User: How can a binder grip a site that mixes greasy side chains with exposed backbone and scattered charges? The target is the OTU domain of human tumor necrosis factor alpha-induced protein 3.

Target: LVALKTNGDGNCLMHATSQYMWGVQDTDLVLRKALFSTLKETDTRNFKFRWQLESLKSQEFVETGLCYDTRNWNDEWDNLIKMASTDTPMARSGLQYNSLEEIHIFVLCNILRRPIIVISDKMLRSLESGSNFAPLKVGGIYLPLHWPAQECYRYPIVLGYDSHHFVPLVTL

Starting minibinder: GKEERRMRRLTKLIKLLILLAEVIWVQMDKKGQEVSEEEKEKVLKRIRKKAEEDPDFSKEQIEKFIEVLKEQLEKPVSGKVNMIDKLVEIVKN

Here is the predicted structure of the unmutated complex.
Amino acid sequence: LVALKTNGDGNCLMHATSQYMWGVQDTDLVLRKALFSTLKETDTRNFKFRWQLESLKSQEFVETGLCYDTRNWNDEWDNLIKMASTDTPMARSGLQYNSLEEIHIFVLCNILRRPIIVISDKMLRSLESGSNFAPLKVGGIYLPLHWPAQECYRYPIVLGYDSHHFVPLVTL
Amino acid sequence: GKEERRMRRLTKLIKLLILLAEVIWVQMDKKGQEVSEEEKEKVLKRIRKKAEEDPDFSKEQIEKFIEVLKEQLEKPVSGKVNMIDKLVEIVKN
Repeated sequence: LVALKTNGDGNCLMHATSQYMWGVQDTDLVLRKALFSTLKETDTRNFKFRWQLESLKSQEFVETGLCYDTRNWNDEWDNLIKMASTDTPMARSGLQYNSLEEIHIFVLCNILRRPIIVISDKMLRSLESGSNFAPLKVGGIYLPLHWPAQECYRYPIVLGYDSHHFVPLVTL
Repeated sequence: GKEERRMRRLTKLIKLLILLAEVIWVQMDKKGQEVSEEEKEKVLKRIRKKAEEDPDFSKEQIEKFIEVLKEQLEKPVSGKVNMIDKLVEIVKN
């Protein structure tokens, strides 16, 4: 497997995905615009609901019997939509585009009807050391659960993730 | 070298992730219903056969992997499947 370089302009998830599928980066923002449009559609309630449910499950281990939700879910979801925008971030790290998060990977795999595997080099290094595991926040396999399995392409897109940067992992 | 061993382990890990996804596809086909014990045995037998056809996996690795698949079959399906730590331990030897 070989990691190919992708531009570090904030759109690297889409660059890596596009390069994996088509051999070109997402400089025309085809994948980014598709993500943004999908998140803004009236039917985004299924993505938002699943995102909320999975977020609440991660909190279950804190308290028994009660789970008080103090988060402003609507504001957080609106921010996740804004992060997918093609607009340049106003006062951030100087990137041309906002970096994307786990939920955006899940939405992307549903747009493509294709699994996405994310491999973190840090996780492999942690297990080789044998003592402490850093939780792999982004890594794993993302499945297009909004579609029947028969309507999905079974060959995964394989990405590497290191230092908040995505690259495609390809065979030569 | 060290880099070649790391790339071989990474290739094995990707293979295991693809096989794990086969189990999750079976869970997705149930549309929220539980996978019957008969269906669990069928998918596990099929996956075991596929893993045994690959000479890079030892019998011990295959048995550990089957235990991970059994664990996944007892969990609800989520939008991200995170069993990577367990699979990395398997491919490490």

Expert: It has to cover nonpolar surface without stranding polar groups. Every structure and binding outcome here is predicted by computation rather than measured. Each variant is compared with its parent, the best binder so far.

User: Tighter or looser binding after R6D/V77W?

Expert: Looser, by prediction. Binder Arg6 has no steady contact, while Asp6 sits near target Glu128 and may repel it. Loop position 77 trades target Leu145 for Ile141 and Leu143. The binder shifts, and its loop loses hydrogen bonds and a salt bridge.

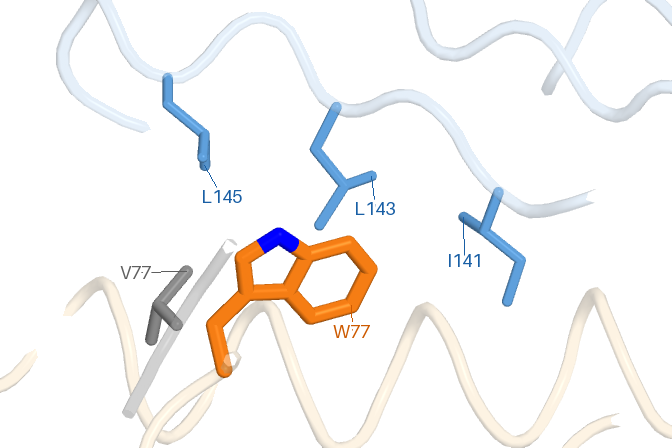
V77W beside target Ile141, Leu143 and Leu145, with the old side chain gray, the new orange and target residues blue. In every panel, a dashed line is a polar contact in that particular model; the text counts only contacts that most of the models share.

User: What is the expected outcome of W25A/M28F/V81I?

Expert: Likely impaired binding. Binder Trp25 rests against target Pro115, Pro144, Ala149, Cys152 and Arg154, whereas alanine only grazes Ala149. Binder Phe28 gains contacts, but Ile81 loses a backbone hydrogen bond to target Ile141. Either loss could matter.

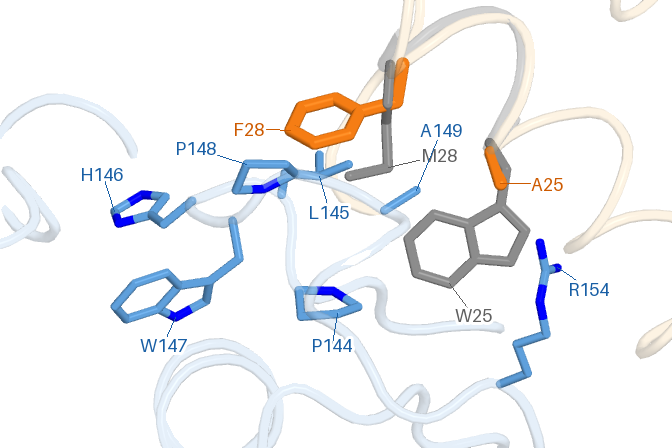
M28F and W25A near target Pro144, Trp147 and Ala149.

User: Tell me if M7F/R9K/G79H compromises binding.

Expert: Yes, predicted binding suffers. Binder Phe7 largely loses methionine's contact with target Leu1, though Lys9 engages target Leu127. His79 reaches target Glu54 and Phe106, but the loop's backbone bonds to target Ile141 and Leu143 disappear, a plausible cost.

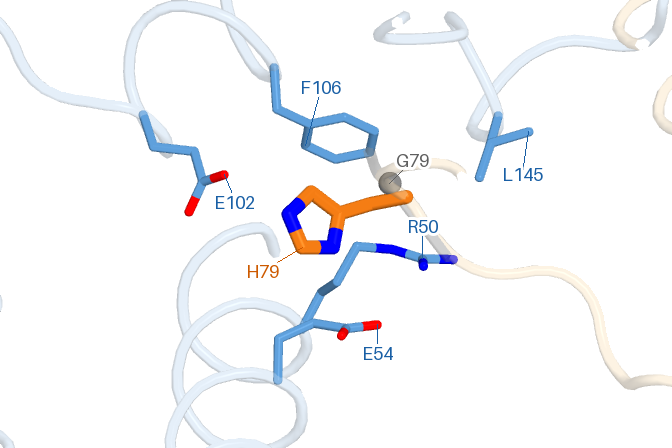
G79H near target Glu54 and Phe106.

User: Might L10F/G79Q/K80M bind more poorly?

Expert: Yes, poorer binding is expected. Binder Phe10 and Gln79 add packing, but Met80 gives up lysine's salt bridge to target Glu102 and its hydrogen bonds to target backbone. That may contribute, though no mutation is isolated.

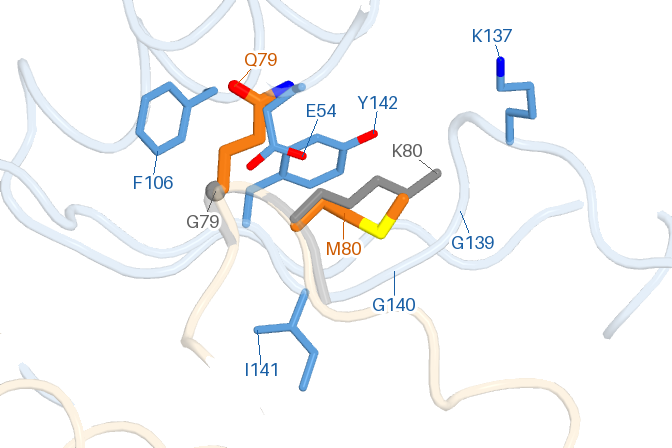
K80M and G79Q near target Glu54, Gly139 and Tyr142.

User: Tighter or looser with R6F/L17A?

Expert: Tighter in the prediction, so this becomes the parent. On the binder's first helix, Phe6 lies against target Leu124, Leu127 and Glu128, where arginine has no steady partner. The smaller Ala17 still touches target Ile117. Added nonpolar coverage may help, but either mutation could be responsible.

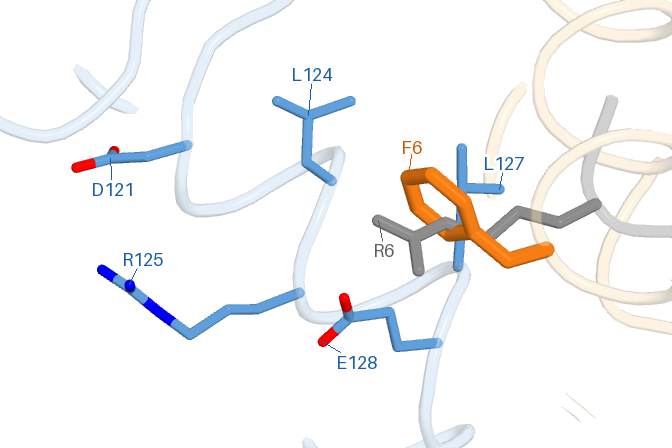
R6F near target Leu124, Leu127 and Glu128.

User: Report the expected outcome of W25F/V77I/I84L.

Expert: Likely a slight improvement, and all three carry forward. Binder Phe25 keeps most of tryptophan's packing while losing a hydrogen bond to target Arg154. Ile77 meets target Leu145 more fully than valine, and Leu84 stays against target Met123. Together they may fit a little better.

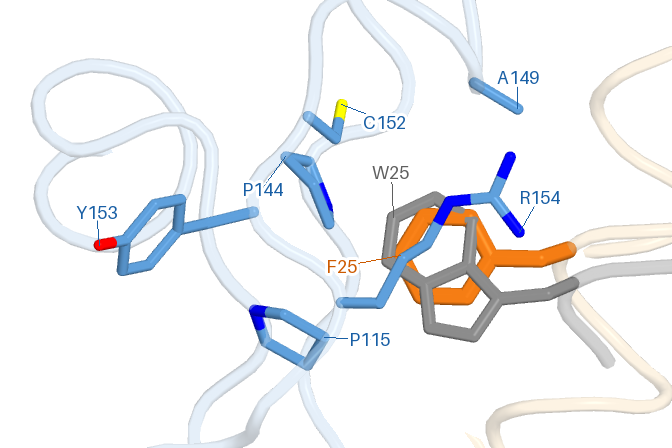
W25F near target Pro115, Cys152 and Arg154.

User: Does M28Q/S78L compromise binding?

Expert: Yes, as modelled. Binder Met28 covers target Pro144, Leu145 and Ala149; glutamine keeps the Leu145 contact and hydrogen-bonds to target backbone. Those bonds may not repay stripping water from an amide. Leu78, replacing a lightly engaged serine, also puts hydrocarbon against charged target Glu54.

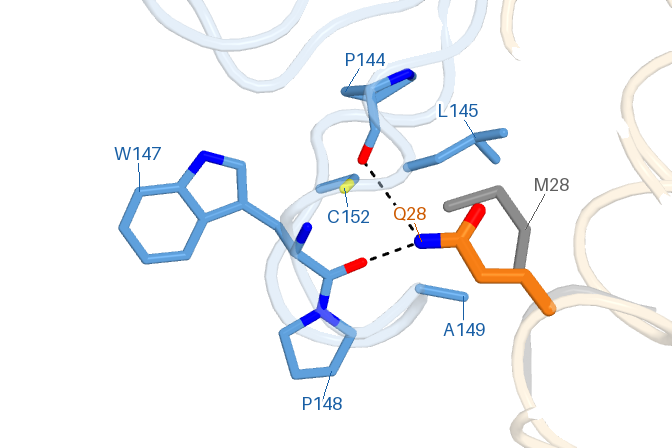
M28Q near target Pro144, Leu145 and Trp147.

User: Would F6R/F25D/K80R be expected to bind more poorly?

Expert: Yes, it should bind less well. Binder Arg80 keeps lysine's main polar contacts, and Arg6 trades target Leu127 for a salt bridge to Asp121. Asp25 loses nearly all the ring's packing, making it the likeliest cause.

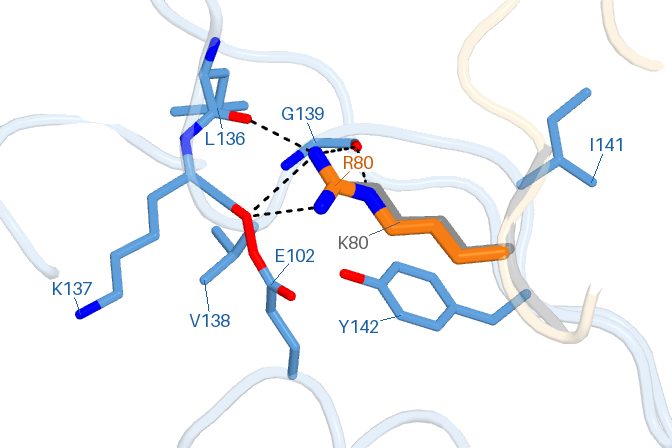
K80R near target Glu102, Gly139 and Tyr142.

User: Tighter or looser after R9W/G79A/V88I?

Expert: Looser, as computed. Binder Trp9 loses arginine's hydrogen bond to the target Leu127 backbone. Ala79 gains packing but loses its backbone bond to target Leu143. Ile88 extends from target Met123 to Leu127 and Phe133, apparently without compensating.

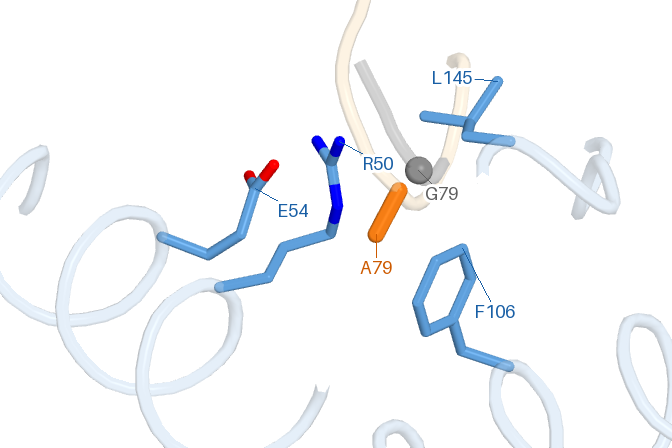
G79A near target Glu54 and Phe106.

User: How should R9V/G79I compare with the parent?

Expert: Binding is likely comparable, so the parent stays. The same hydrogen bonds vanish at binder positions 9 and 79, suggesting neither is essential. Val9 still touches target Leu127, and Ile79 may compensate against target Arg50, Glu54 and Phe106.

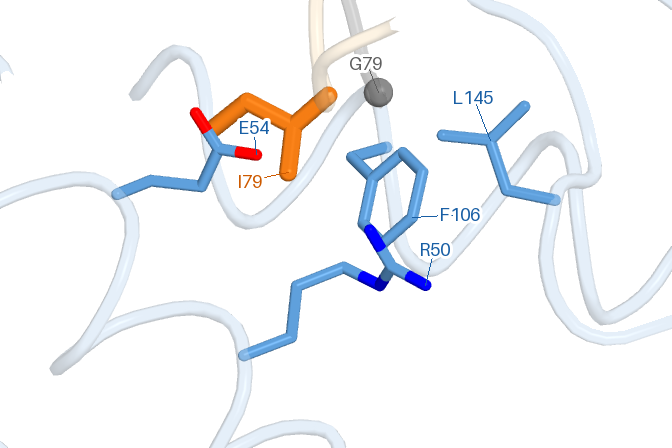
G79I near target Arg50, Glu54 and Phe106.

User: Tell me whether A21L/M83V compromises binding.

Expert: It doesn't; predicted binding strengthens slightly, making this the parent. Neither original residue has a steady target contact. Binder Leu21 now reaches target Pro115 and Pro156, while Val83 only brushes target Ile141. Filling space beside the prolines seems the likelier benefit.

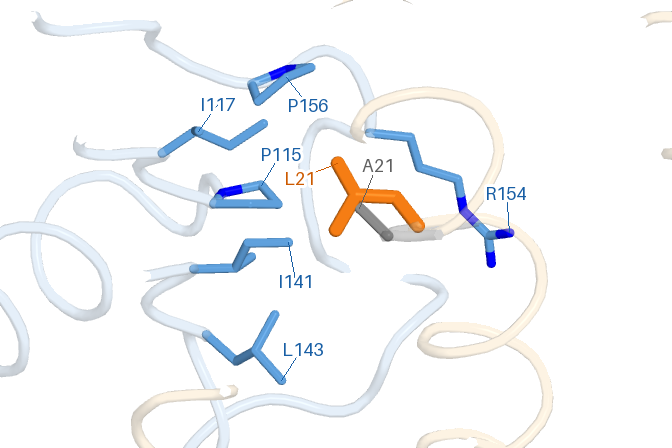
A21L near target Pro115 and Pro156.

User: Might R9N/K31L bind less well?

Expert: No; predicted binding is similar, and the parent stays. Binder Asn9 loses arginine's hydrogen bond and most contact with target Leu127, again suggesting a tolerant position. Position 31 has no steady contact with either side chain.

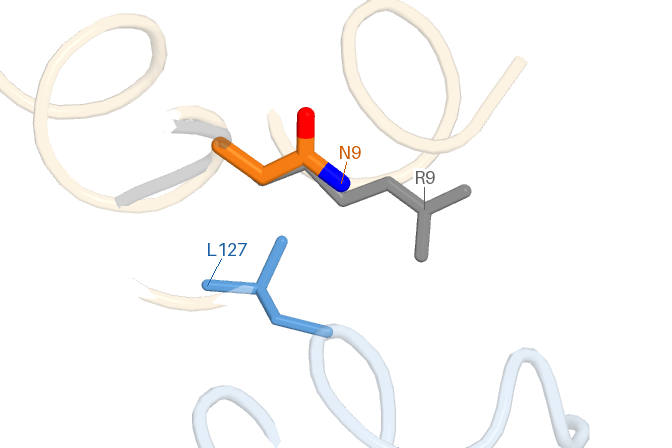
R9N beside target Leu127.

User: Tighter or looser with P55E/K80F?

Expert: Neither, really, by prediction, so neither mutation is kept. Binder position 55 makes no steady contact before or after. Phe80 loses lysine's salt bridge and hydrogen bonds but lies along target Gly139, Gly140 and Tyr142. Aromatic packing may substitute for them.

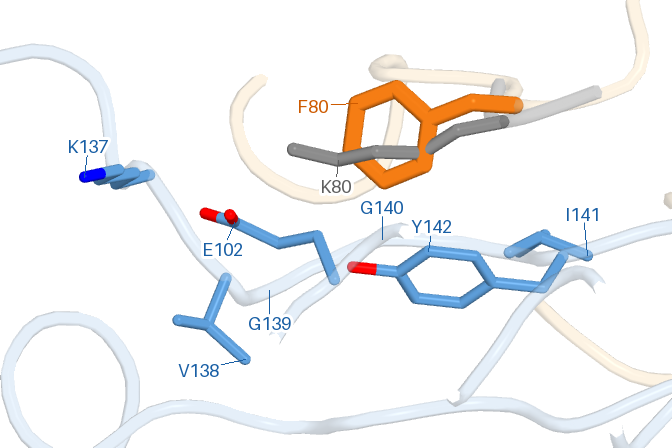
K80F near target Glu102, Gly140 and Tyr142.

User: Give the expected outcome of F25D/S78V.

Expert: Likely impaired relative to the parent. Binder Asp25 forms a salt bridge with target Arg154 but abandons Pro115, Ala149 and Cys152. Val78, like serine, only skims the target, so the lost ring probably outweighs the new charge pair.

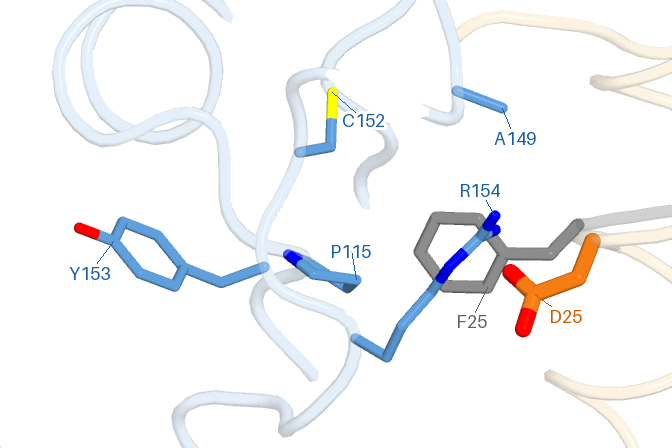
F25D near target Pro115, Cys152 and Arg154.

User: Is binding compromised by S78R/G79M?

Expert: No, modelled binding is about the same, and the parent stays. Binder Arg78 gains a salt bridge to target Glu54. Met79 adds contact with target Glu54, Glu102 and Phe106 while keeping its backbone bond to Leu143. Packing lost elsewhere may offset these gains.

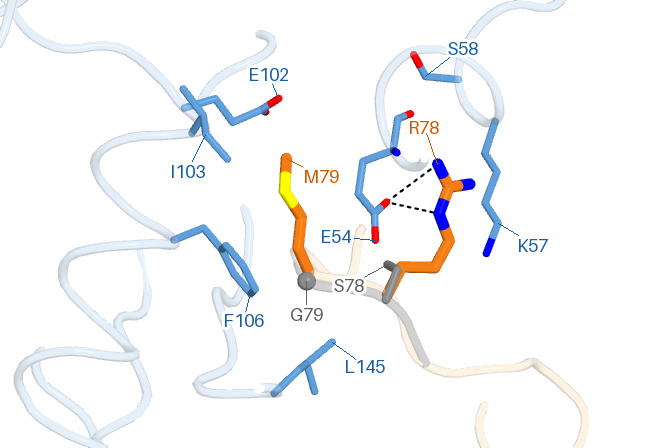
G79M and S78R near target Glu54, Lys57 and Phe106.

User: Might F6R/G79A bind more poorly?

Expert: No; similar binding is expected, leaving the parent unchanged. Binder Arg6 loses target Leu127 but retains Leu124 and Glu128. Ala79 adds packing and here preserves the backbone bond to target Leu143. The effects may cancel, or both may be small.

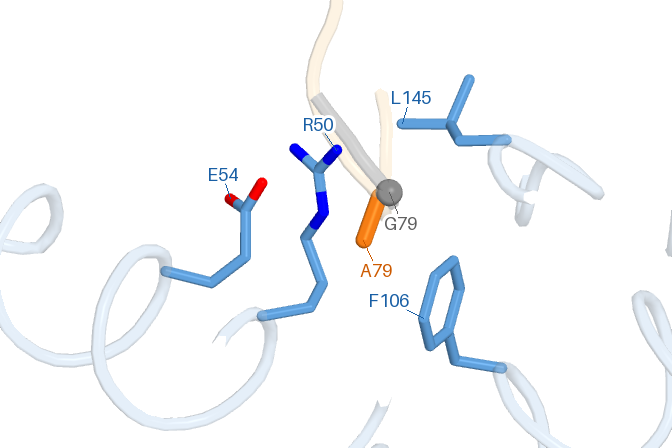
G79A near target Arg50, Glu54 and Phe106.

User: Which design is best overall, and what does this target want?

Expert: The best carries R6F/L17A/A21L/W25F/V77I/M83V/I84L and is predicted to bind far better than the start, with a confidently modelled interface.

Final sequence: GKEERFMRRLTKLIKLAILLLEVIFVQMDKKGQEVSEEEKEKVLKRIRKKAEEDPDFSKEQIEKFIEVLKEQLEKPISGKVNVLDKLVEIVKN

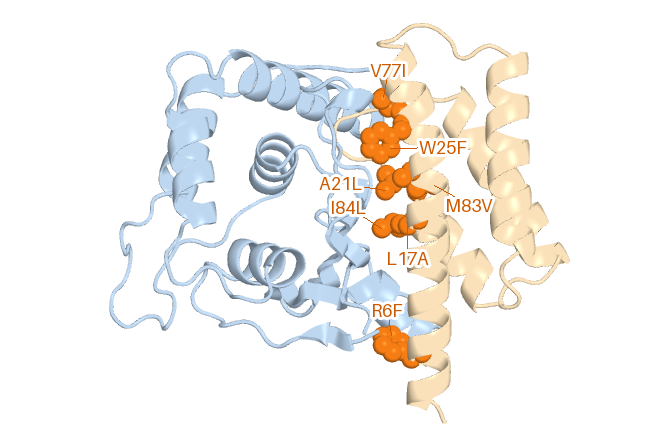
The final complex, with the target pale blue, the binder pale orange and side chains that differ from the start as orange spheres.

The predictions favor a long nonpolar face on the binder's first helix. Phe6, Leu10 and Ile14 cover the target patch formed by Leu1, Ile119, Leu124 and Leu127, although arginine at binder position 6 is tolerated alongside G79A. Farther along, they favor leucine at 21, an aromatic ring at 25 and methionine at 28, against target Pro115, Pro144, Ala149 and Pro156.

In the binder's loop, Ile77 covers target Leu145, while positions 79 and 81 pair with the backbone of target Leu143 and Ile141. Binder position 80 accepts lysine's polar contacts or phenylalanine's packing, and replacing Gly79 brings no net gain in any combination tried. On the fourth helix, aliphatic Leu84 and Val88 cover target Met123.

Because the mutations come in groups, the cautions are inferences. The predictions disfavor a small or acidic residue at binder position 25, a polar amide at 28, an acid facing target Glu128, and changes that undo both of the loop's backbone pairings.